# Design review: a minibinder against an Acidobacteriota ferredoxin-type protein

The target is a 4Fe-4S ferredoxin-type domain-containing protein from Acidobacteriota, possibly a single domain of it.

Target sequence: MAKHLDEPHDRGDFFKSLGTLMAGFVAMRVEDAVTGTGPSLLRPPGALDEFDFLLACTRCDKCIDACPQDSILKAGPQTALATGTPYILTRNMPCFLCTALPCITACPEGALVWPKRKVGEQVLDGPPAVKMGTARVKRRLCLTYEREGETSQPCTTCVDRCPYPGVAIRMAEAREGELAHPEVLADFCTGCGLCSFGCPTPEPAIVVDARE

Starting binder, with 72 residues and four helices: DMAEEFEEMYDKLSPEEQKAVEEVYEIMLEGAEKGGSHSFSIEALMKILADKEKRRMYRLLYRHMLGKPPNQ

A model of the two together, with the target as the first chain:
């Protein structure tokens, strides 16, 4: 124990000083999150909020080894504090929303936790409750829109690939003279990336924005 | 207010965990004294993250500051 903790007066000063230091460090973390400086990493299902995740993850690779689809990659040194942590590149291999979520059960530190969340009055549990991020359609690239120099084409691939069609993503009602377009229902989207992985455009027209 | 919460939390820790809290405090204090600013704390955080017990204790303190339960 530190010497100043041996006396009642010194104990109070220690905890007061600890509180002041923690407030300063927390303020720095909030400011960094607000200003955002690097690409957000898409975390495996059940990940804690990013900074808490960085603190909990021991970089042990157990979730990477447990993924039956080999979807989980290890972040390189260019990611600074995130070095060694697990992430997913959806165009490489997306999350398949395994029923058992073995990446979560493999994590010994609780950096990945079994997902439960409420959407309106619905309580989602397990794979449907996953929230890795949210899919977003880029109209500029999506085949169903008129694009510079190109006529729109029918396409339902992102809806067909989604494990929750009609719930997390649907083809919106077509207006007269227009093709139906994919519409992400953000509250139910898990951010798994199956839609992006399957997207037929060379640069994917549907991408997953990482949470936070 | 927060000091009382940290003292209560600290008293429930094992001696090894208490030592880790004290070491986290010293690393943070050294960082704050050297830099005089929050930007210098990145080096302090990297020192803390290098050790499993220090990382775990820092996370516990951090979550108390936010009013969050230990694991969600």

The target's site combines a largely hydrophobic helical stretch, including Phe15, Leu18, Leu21, Met22 and Phe25, with a second patch around Leu55. Target Arg11 and Asp52 offer charged partners. All structures and binding effects described here are computed, not measured.

## Phenylalanine in place of Ala32, tyrosine in place of His38

These binder edits produce predicted binding about equivalent to that of the starting design. Binder Phe32 rests against target Leu21, which alanine only grazes. Binder Tyr38 keeps histidine's contact with target Met28, reaches Val30 and Ala33, and hydrogen-bonds to the Arg29 backbone. Losses elsewhere, including the salt bridge from binder Arg59 to target Asp52, may offset these gains. The starting design remains the running best.

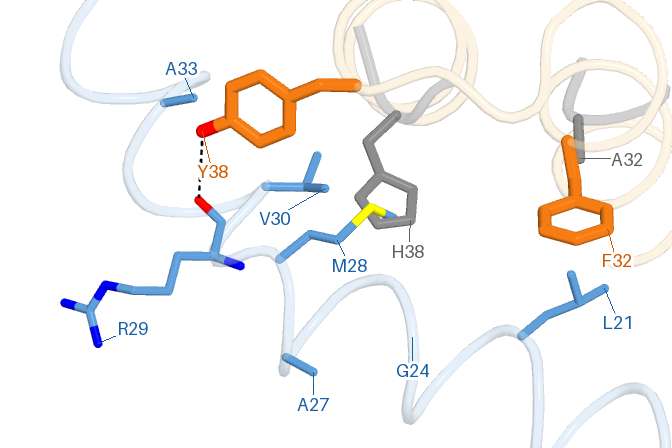
Binder Phe32 and Tyr38 (orange) replace alanine and histidine (gray) near target Leu21, Met28, Arg29 and Val30 (blue). Dashes in these pictures mark polar contacts in a single prediction; a bond that most other predictions lack is treated as absent in the text.

## Glutamate in place of His38, phenylalanine in place of Tyr62

This pair reduces predicted target engagement relative to the running best and is dropped. Binder His38 ordinarily meets target Met28, while binder Tyr62 lies against target Val26, Arg29, Phe51 and Leu55. The candidate cannot be placed reliably, so a charge beside methionine and the missing tyrosine hydroxyl are only possible causes.

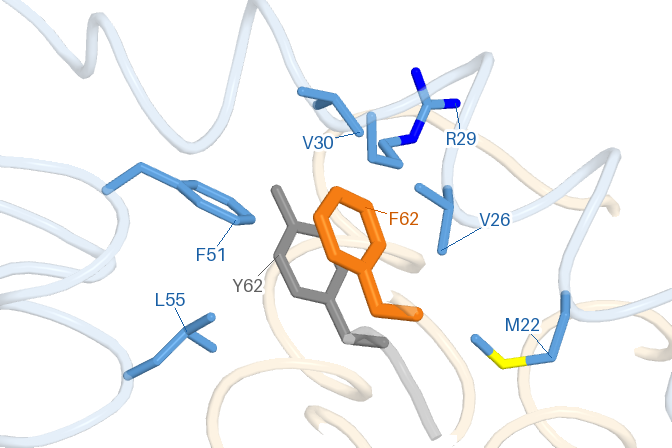
Phenylalanine in place of binder Tyr62, with target Val26, Arg29, Phe51 and Leu55.

## Isoleucine in place of Tyr10, valine in place of Met28

In prediction, this variant looks like a far worse binder than the running best. Binder Tyr10 covers target Leu5 and Phe15, and binder Met28 reaches target Leu21, Met22 and Phe25. Shorter, beta-branched replacements may fill these spaces poorly and strain their helices, though the candidate's own contacts are uncertain. Neither edit is kept.

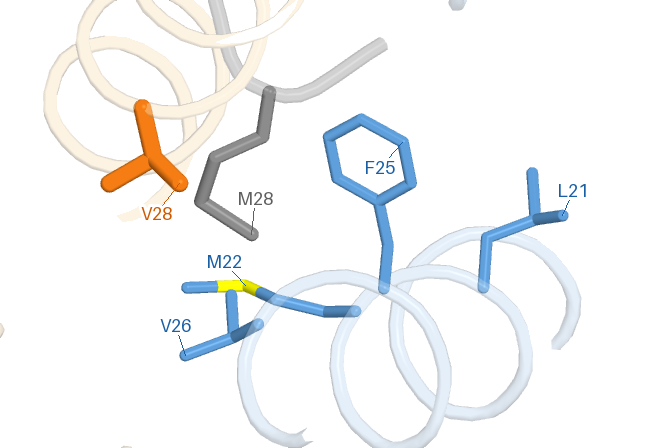
Valine in place of binder Met28, with target Leu21, Met22 and Phe25.

## Phenylalanine in place of Leu61, histidine in place of Met65

Together these edits produce far looser predicted binding, and the running best stands. In that design, binder Leu61 touches target Leu18 and Met22, and binder Met65 touches target Met22, Ala23 and Val26. No dependable arrangement emerges for the candidate. Rigid rings, one of them polar, may fit this hydrophobic surface less well than flexible chains.

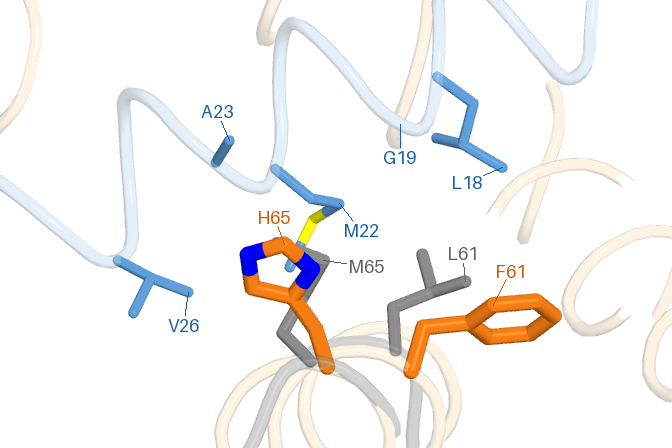
Binder Phe61 and His65, overlaid on the earlier pose, with target Leu18, Met22 and Val26.

## Methionine in place of Tyr10, leucine in place of Tyr58

Modelled engagement falls relative to the running best, so both tyrosines stay. The edits remove one ring from target Leu5 and Phe15 and another from target Met22, Phe25 and Leu55. Lost aromatic surface is a plausible cause, but the new contacts are unresolved and neither edit is tested alone.

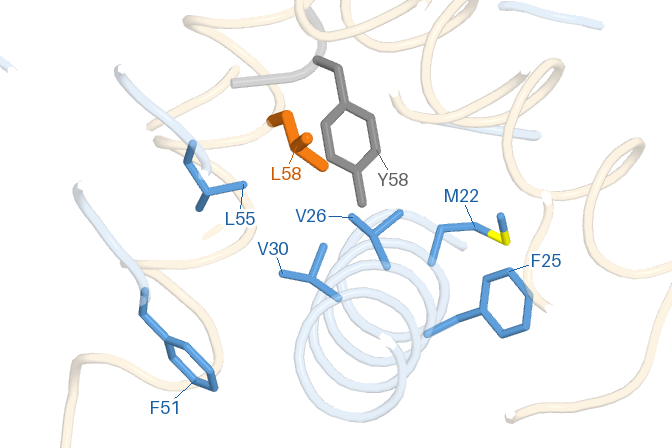
Leucine in place of binder Tyr58, with target Met22, Phe25 and Leu55.

## Glutamine in place of Tyr10, leucine in place of Asp11

This variant is predicted to be a far worse binder than the running best and is set aside. Leucine cannot reproduce the salt bridge from binder Asp11 to target Arg11, and glutamine offers little hydrophobic cover for target Leu5 and Phe15. Its pose is uncertain, but three different replacements of binder Tyr10 now accompany losses, suggesting that the ring matters.

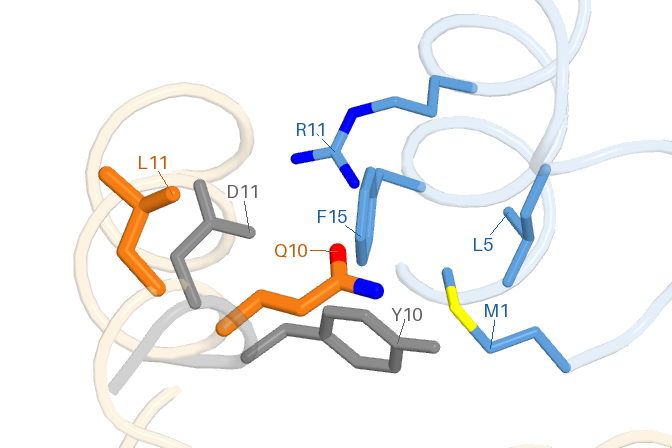
Binder Gln10 and Leu11, overlaid on the earlier pose, with target Leu5, Arg11 and Phe15.

## Serine in place of Phe6, phenylalanine in place of Arg55

Compared with the running best, this pair produces looser computed binding and is not kept. Binder Phe6 lies over target Leu18, Gly19 and Met22, where glycine leaves room for a ring. Binder Arg55 touches target Leu55 and Thr58, close to the like charge of target Arg59. Serine's lost packing may outweigh any relief from repulsion, although no reliable pose confirms this.

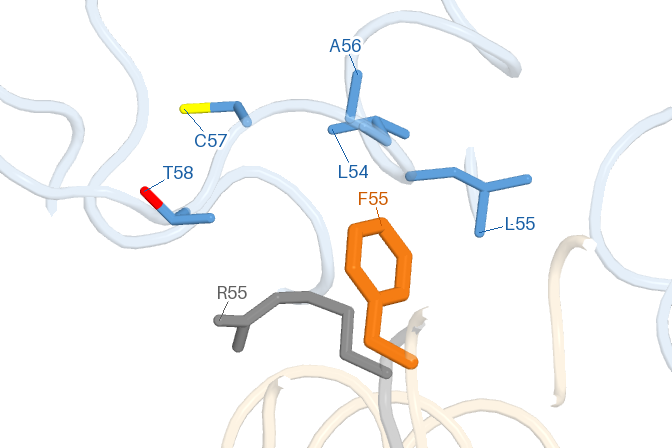
Phenylalanine in place of binder Arg55, with target Leu55, Ala56 and Thr58.

## Glutamine in place of Phe6, tryptophan in place of Gln18

Predicted engagement is sharply reduced, leaving the running best unchanged. Binder Gln18 has no steady target partner, whereas binder Phe6 covers the surface around target Gly19. A polar replacement for that ring is again the likelier cause, but with the candidate's placement unsettled, tryptophan may also contribute.

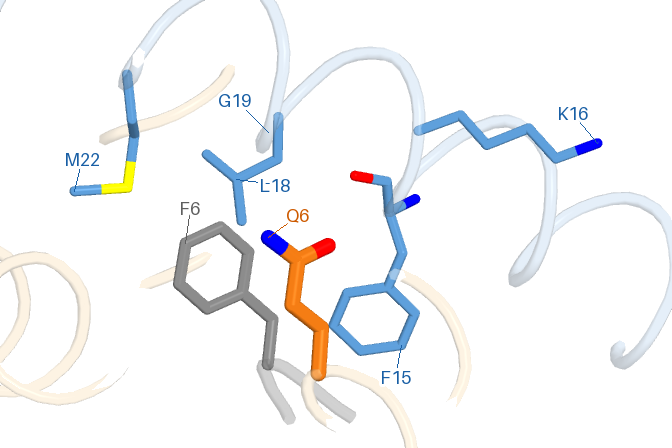
Glutamine in place of binder Phe6, with target Leu18, Gly19 and Met22.

## Phenylalanine in place of Ile42, isoleucine in place of Tyr62

As modelled, this variant looks like a worse binder than the running best and is discarded. Binder Ile42 makes no consistent target contact at this stage, while binder Tyr62 spans both patches, from target Val26 to Leu55. Isoleucine may be too short for that span, though the candidate yields no trustworthy contacts.

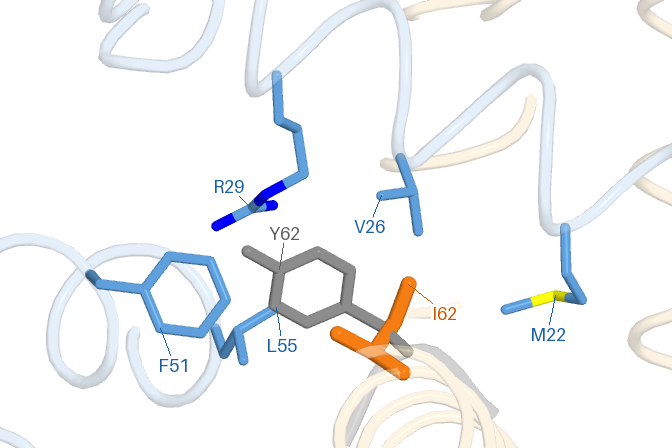
Isoleucine in place of binder Tyr62, with target Val26, Phe51 and Leu55.

## Tryptophan in place of Ile42, methionine in place of Arg55

These edits produce looser predicted binding than the running best and are dropped. Methionine removes the charge beside target Leu55 and Thr58, and tryptophan adds bulk where isoleucine has no steady partner. The pose is again unclear. Both a ring at binder position 42 and a neutral residue at 55 appear in earlier losses, so either could be responsible.

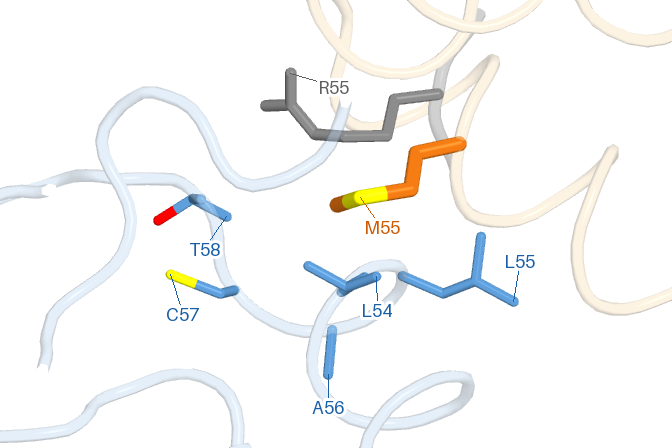
Methionine in place of binder Arg55, with target Leu55, Ala56 and Thr58.

## Isoleucine in place of Leu49, asparagine in place of Gln72

Computed engagement improves, and this candidate becomes the running best. Binder Ile49 meets target Leu55 and Leu81 just as leucine does, and neither amide at binder position 72 holds a steady contact. The contacts do not explain the gain.

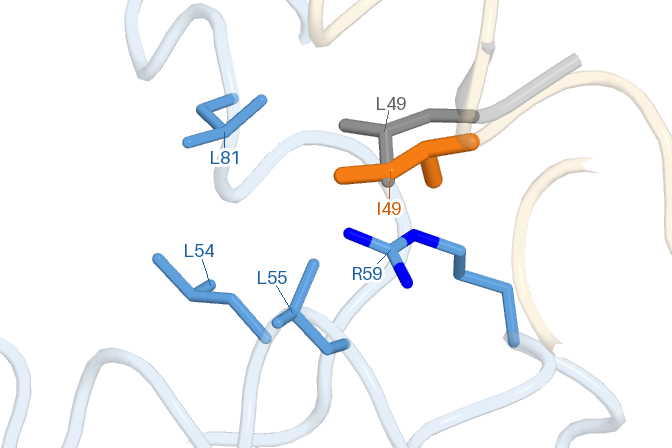
Isoleucine in place of binder Leu49, with target Leu55 and Leu81.

## Aspartate in place of Glu7, isoleucine in place of Ala32

This variant is expected to bind far worse than the new running best and is not kept. Binder Glu7 forms a salt bridge with target Arg11 and lies against Phe15, and the shorter aspartate may not manage both. Isoleucine could also fit poorly near target Leu21, although the earlier candidate with binder Phe32 argues against size alone. Without a credible pose, both readings are tentative.

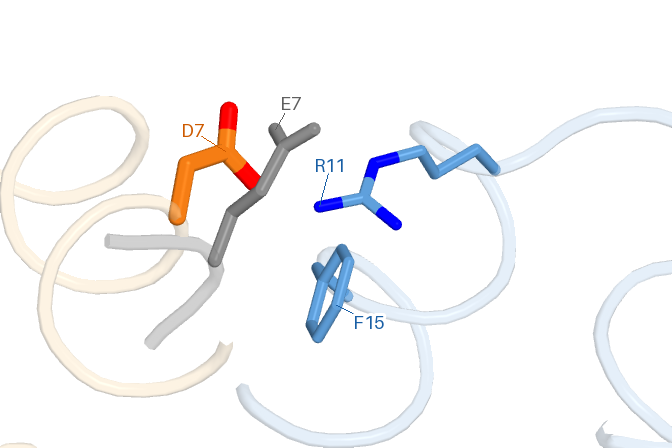
Aspartate in place of binder Glu7, overlaid on the earlier pose, with target Arg11 and Phe15.

## Tryptophan in place of Ser41, isoleucine in place of Tyr58

This pair produces tighter predicted binding than the running best and is carried forward. Binder Trp41 keeps serine's contacts with target Phe25 and Met28 and adds Val30. Binder Ile58 only brushes target Met22 and Leu55, where tyrosine packs. Elsewhere, binder Asn72 gains contacts with target Leu48, Val113 and the Gly110 backbone, while binder Ala44 loses target Phe25. Added hydrophobic cover may help, but neither edit can take sole credit.

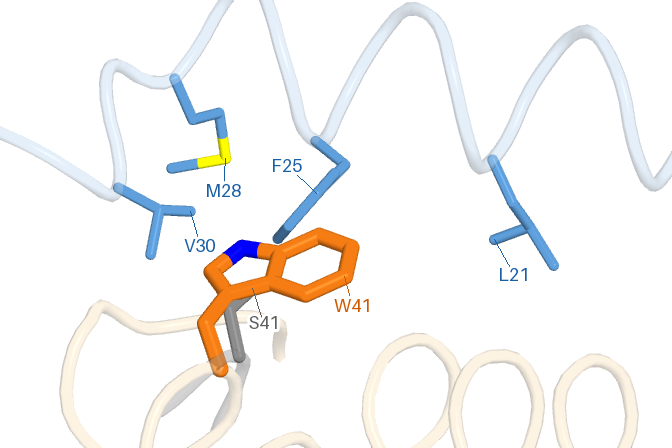
Tryptophan in place of binder Ser41, with target Phe25, Met28 and Val30.

## Serine in place of Glu26, lysine in place of Trp41

Predicted engagement improves, making this candidate the running best. Binder Lys41 gives up target Val30 but keeps Phe25 and Met28, presumably through its aliphatic stem. Binder Ser26 loses glutamate's faint contact with target Lys3. Binder Met2, His38 and Ile42 gain target Gly19, Glu31 and Met28 respectively, while some contacts with target loops disappear. The benefit may lie in this wider resettling.

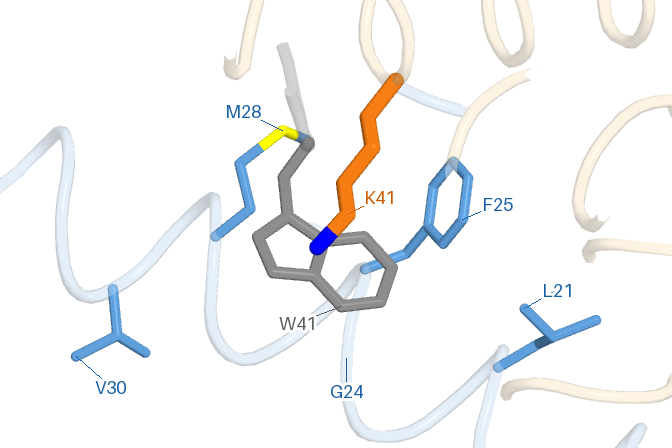
Lysine in place of binder Trp41, with target Phe25, Met28 and Val30.

## Arginine in place of His38, phenylalanine in place of Lys41

In prediction, this variant looks like a far worse binder than the running best and is dropped. Binder Arg38 keeps target Met28, loses Glu31, and trades histidine's hydrogen bond to Asp32 for a salt bridge. Binder Phe41 retains target Phe25 and Met28. Binder Ile58 gains target Phe25, but binder Met2, Ile42 and Ala44 lose contacts. These shifts do not readily explain so large a decline.

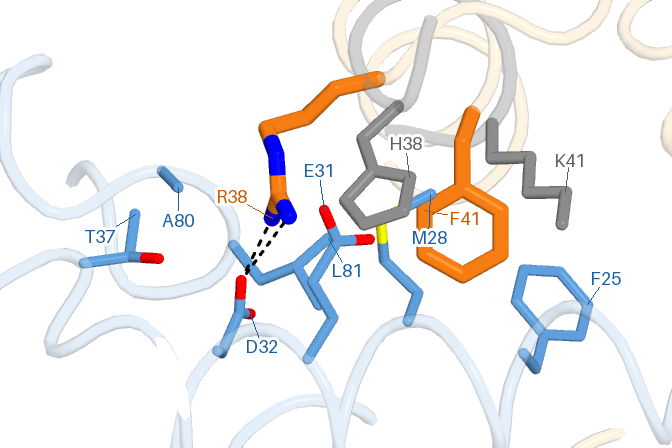
Binder Arg38 and Phe41 replace histidine and lysine near target Phe25, Met28, Glu31 and Asp32.

## The resulting design

The overall best carries serine in place of Glu26, lysine in place of Ser41, isoleucine in place of both Leu49 and Tyr58, and asparagine in place of Gln72. It is predicted to bind far better than the start, with a confidently modelled interface.

Final sequence: DMAEEFEEMYDKLSPEEQKAVEEVYSIMLEGAEKGGSHSFKIEALMKIIADKEKRRMIRLLYRHMLGKPPNN

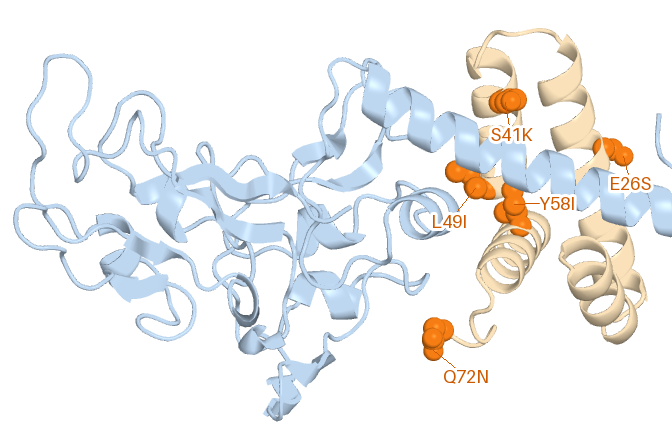
The final complex, with the target pale blue, the binder pale orange and side chains that differ from the start as orange spheres.

## What this target wants

The predictions favor broad hydrophobic cover of the target's helical stretch: rings at binder Phe6, Tyr10 and Tyr62, and flexible nonpolar chains at Met28, Leu61 and Met65. Binder Tyr25 also packs there and hydrogen-bonds to target Ser17, though it is never varied. Around this core, they favor acidic binder Glu7 and Asp11 facing target Arg11, and basic binder Arg59 and Arg63 facing target Asp52. In the final model, binder Arg55 pairs with target Glu109, and binder His38 hydrogen-bonds to target Asp32.

Binder positions 41, 49 and 58 allow change, with lysine, isoleucine and isoleucine the favored combination. Because every edit comes paired, advice on single positions is an inference. The predictions disfavor polar residues at binder position 6, losing the ring at 10, shortening Glu7 or Met28, replacing Arg55 or Tyr62, a charge at 38, and rings at 42, 61 or 65.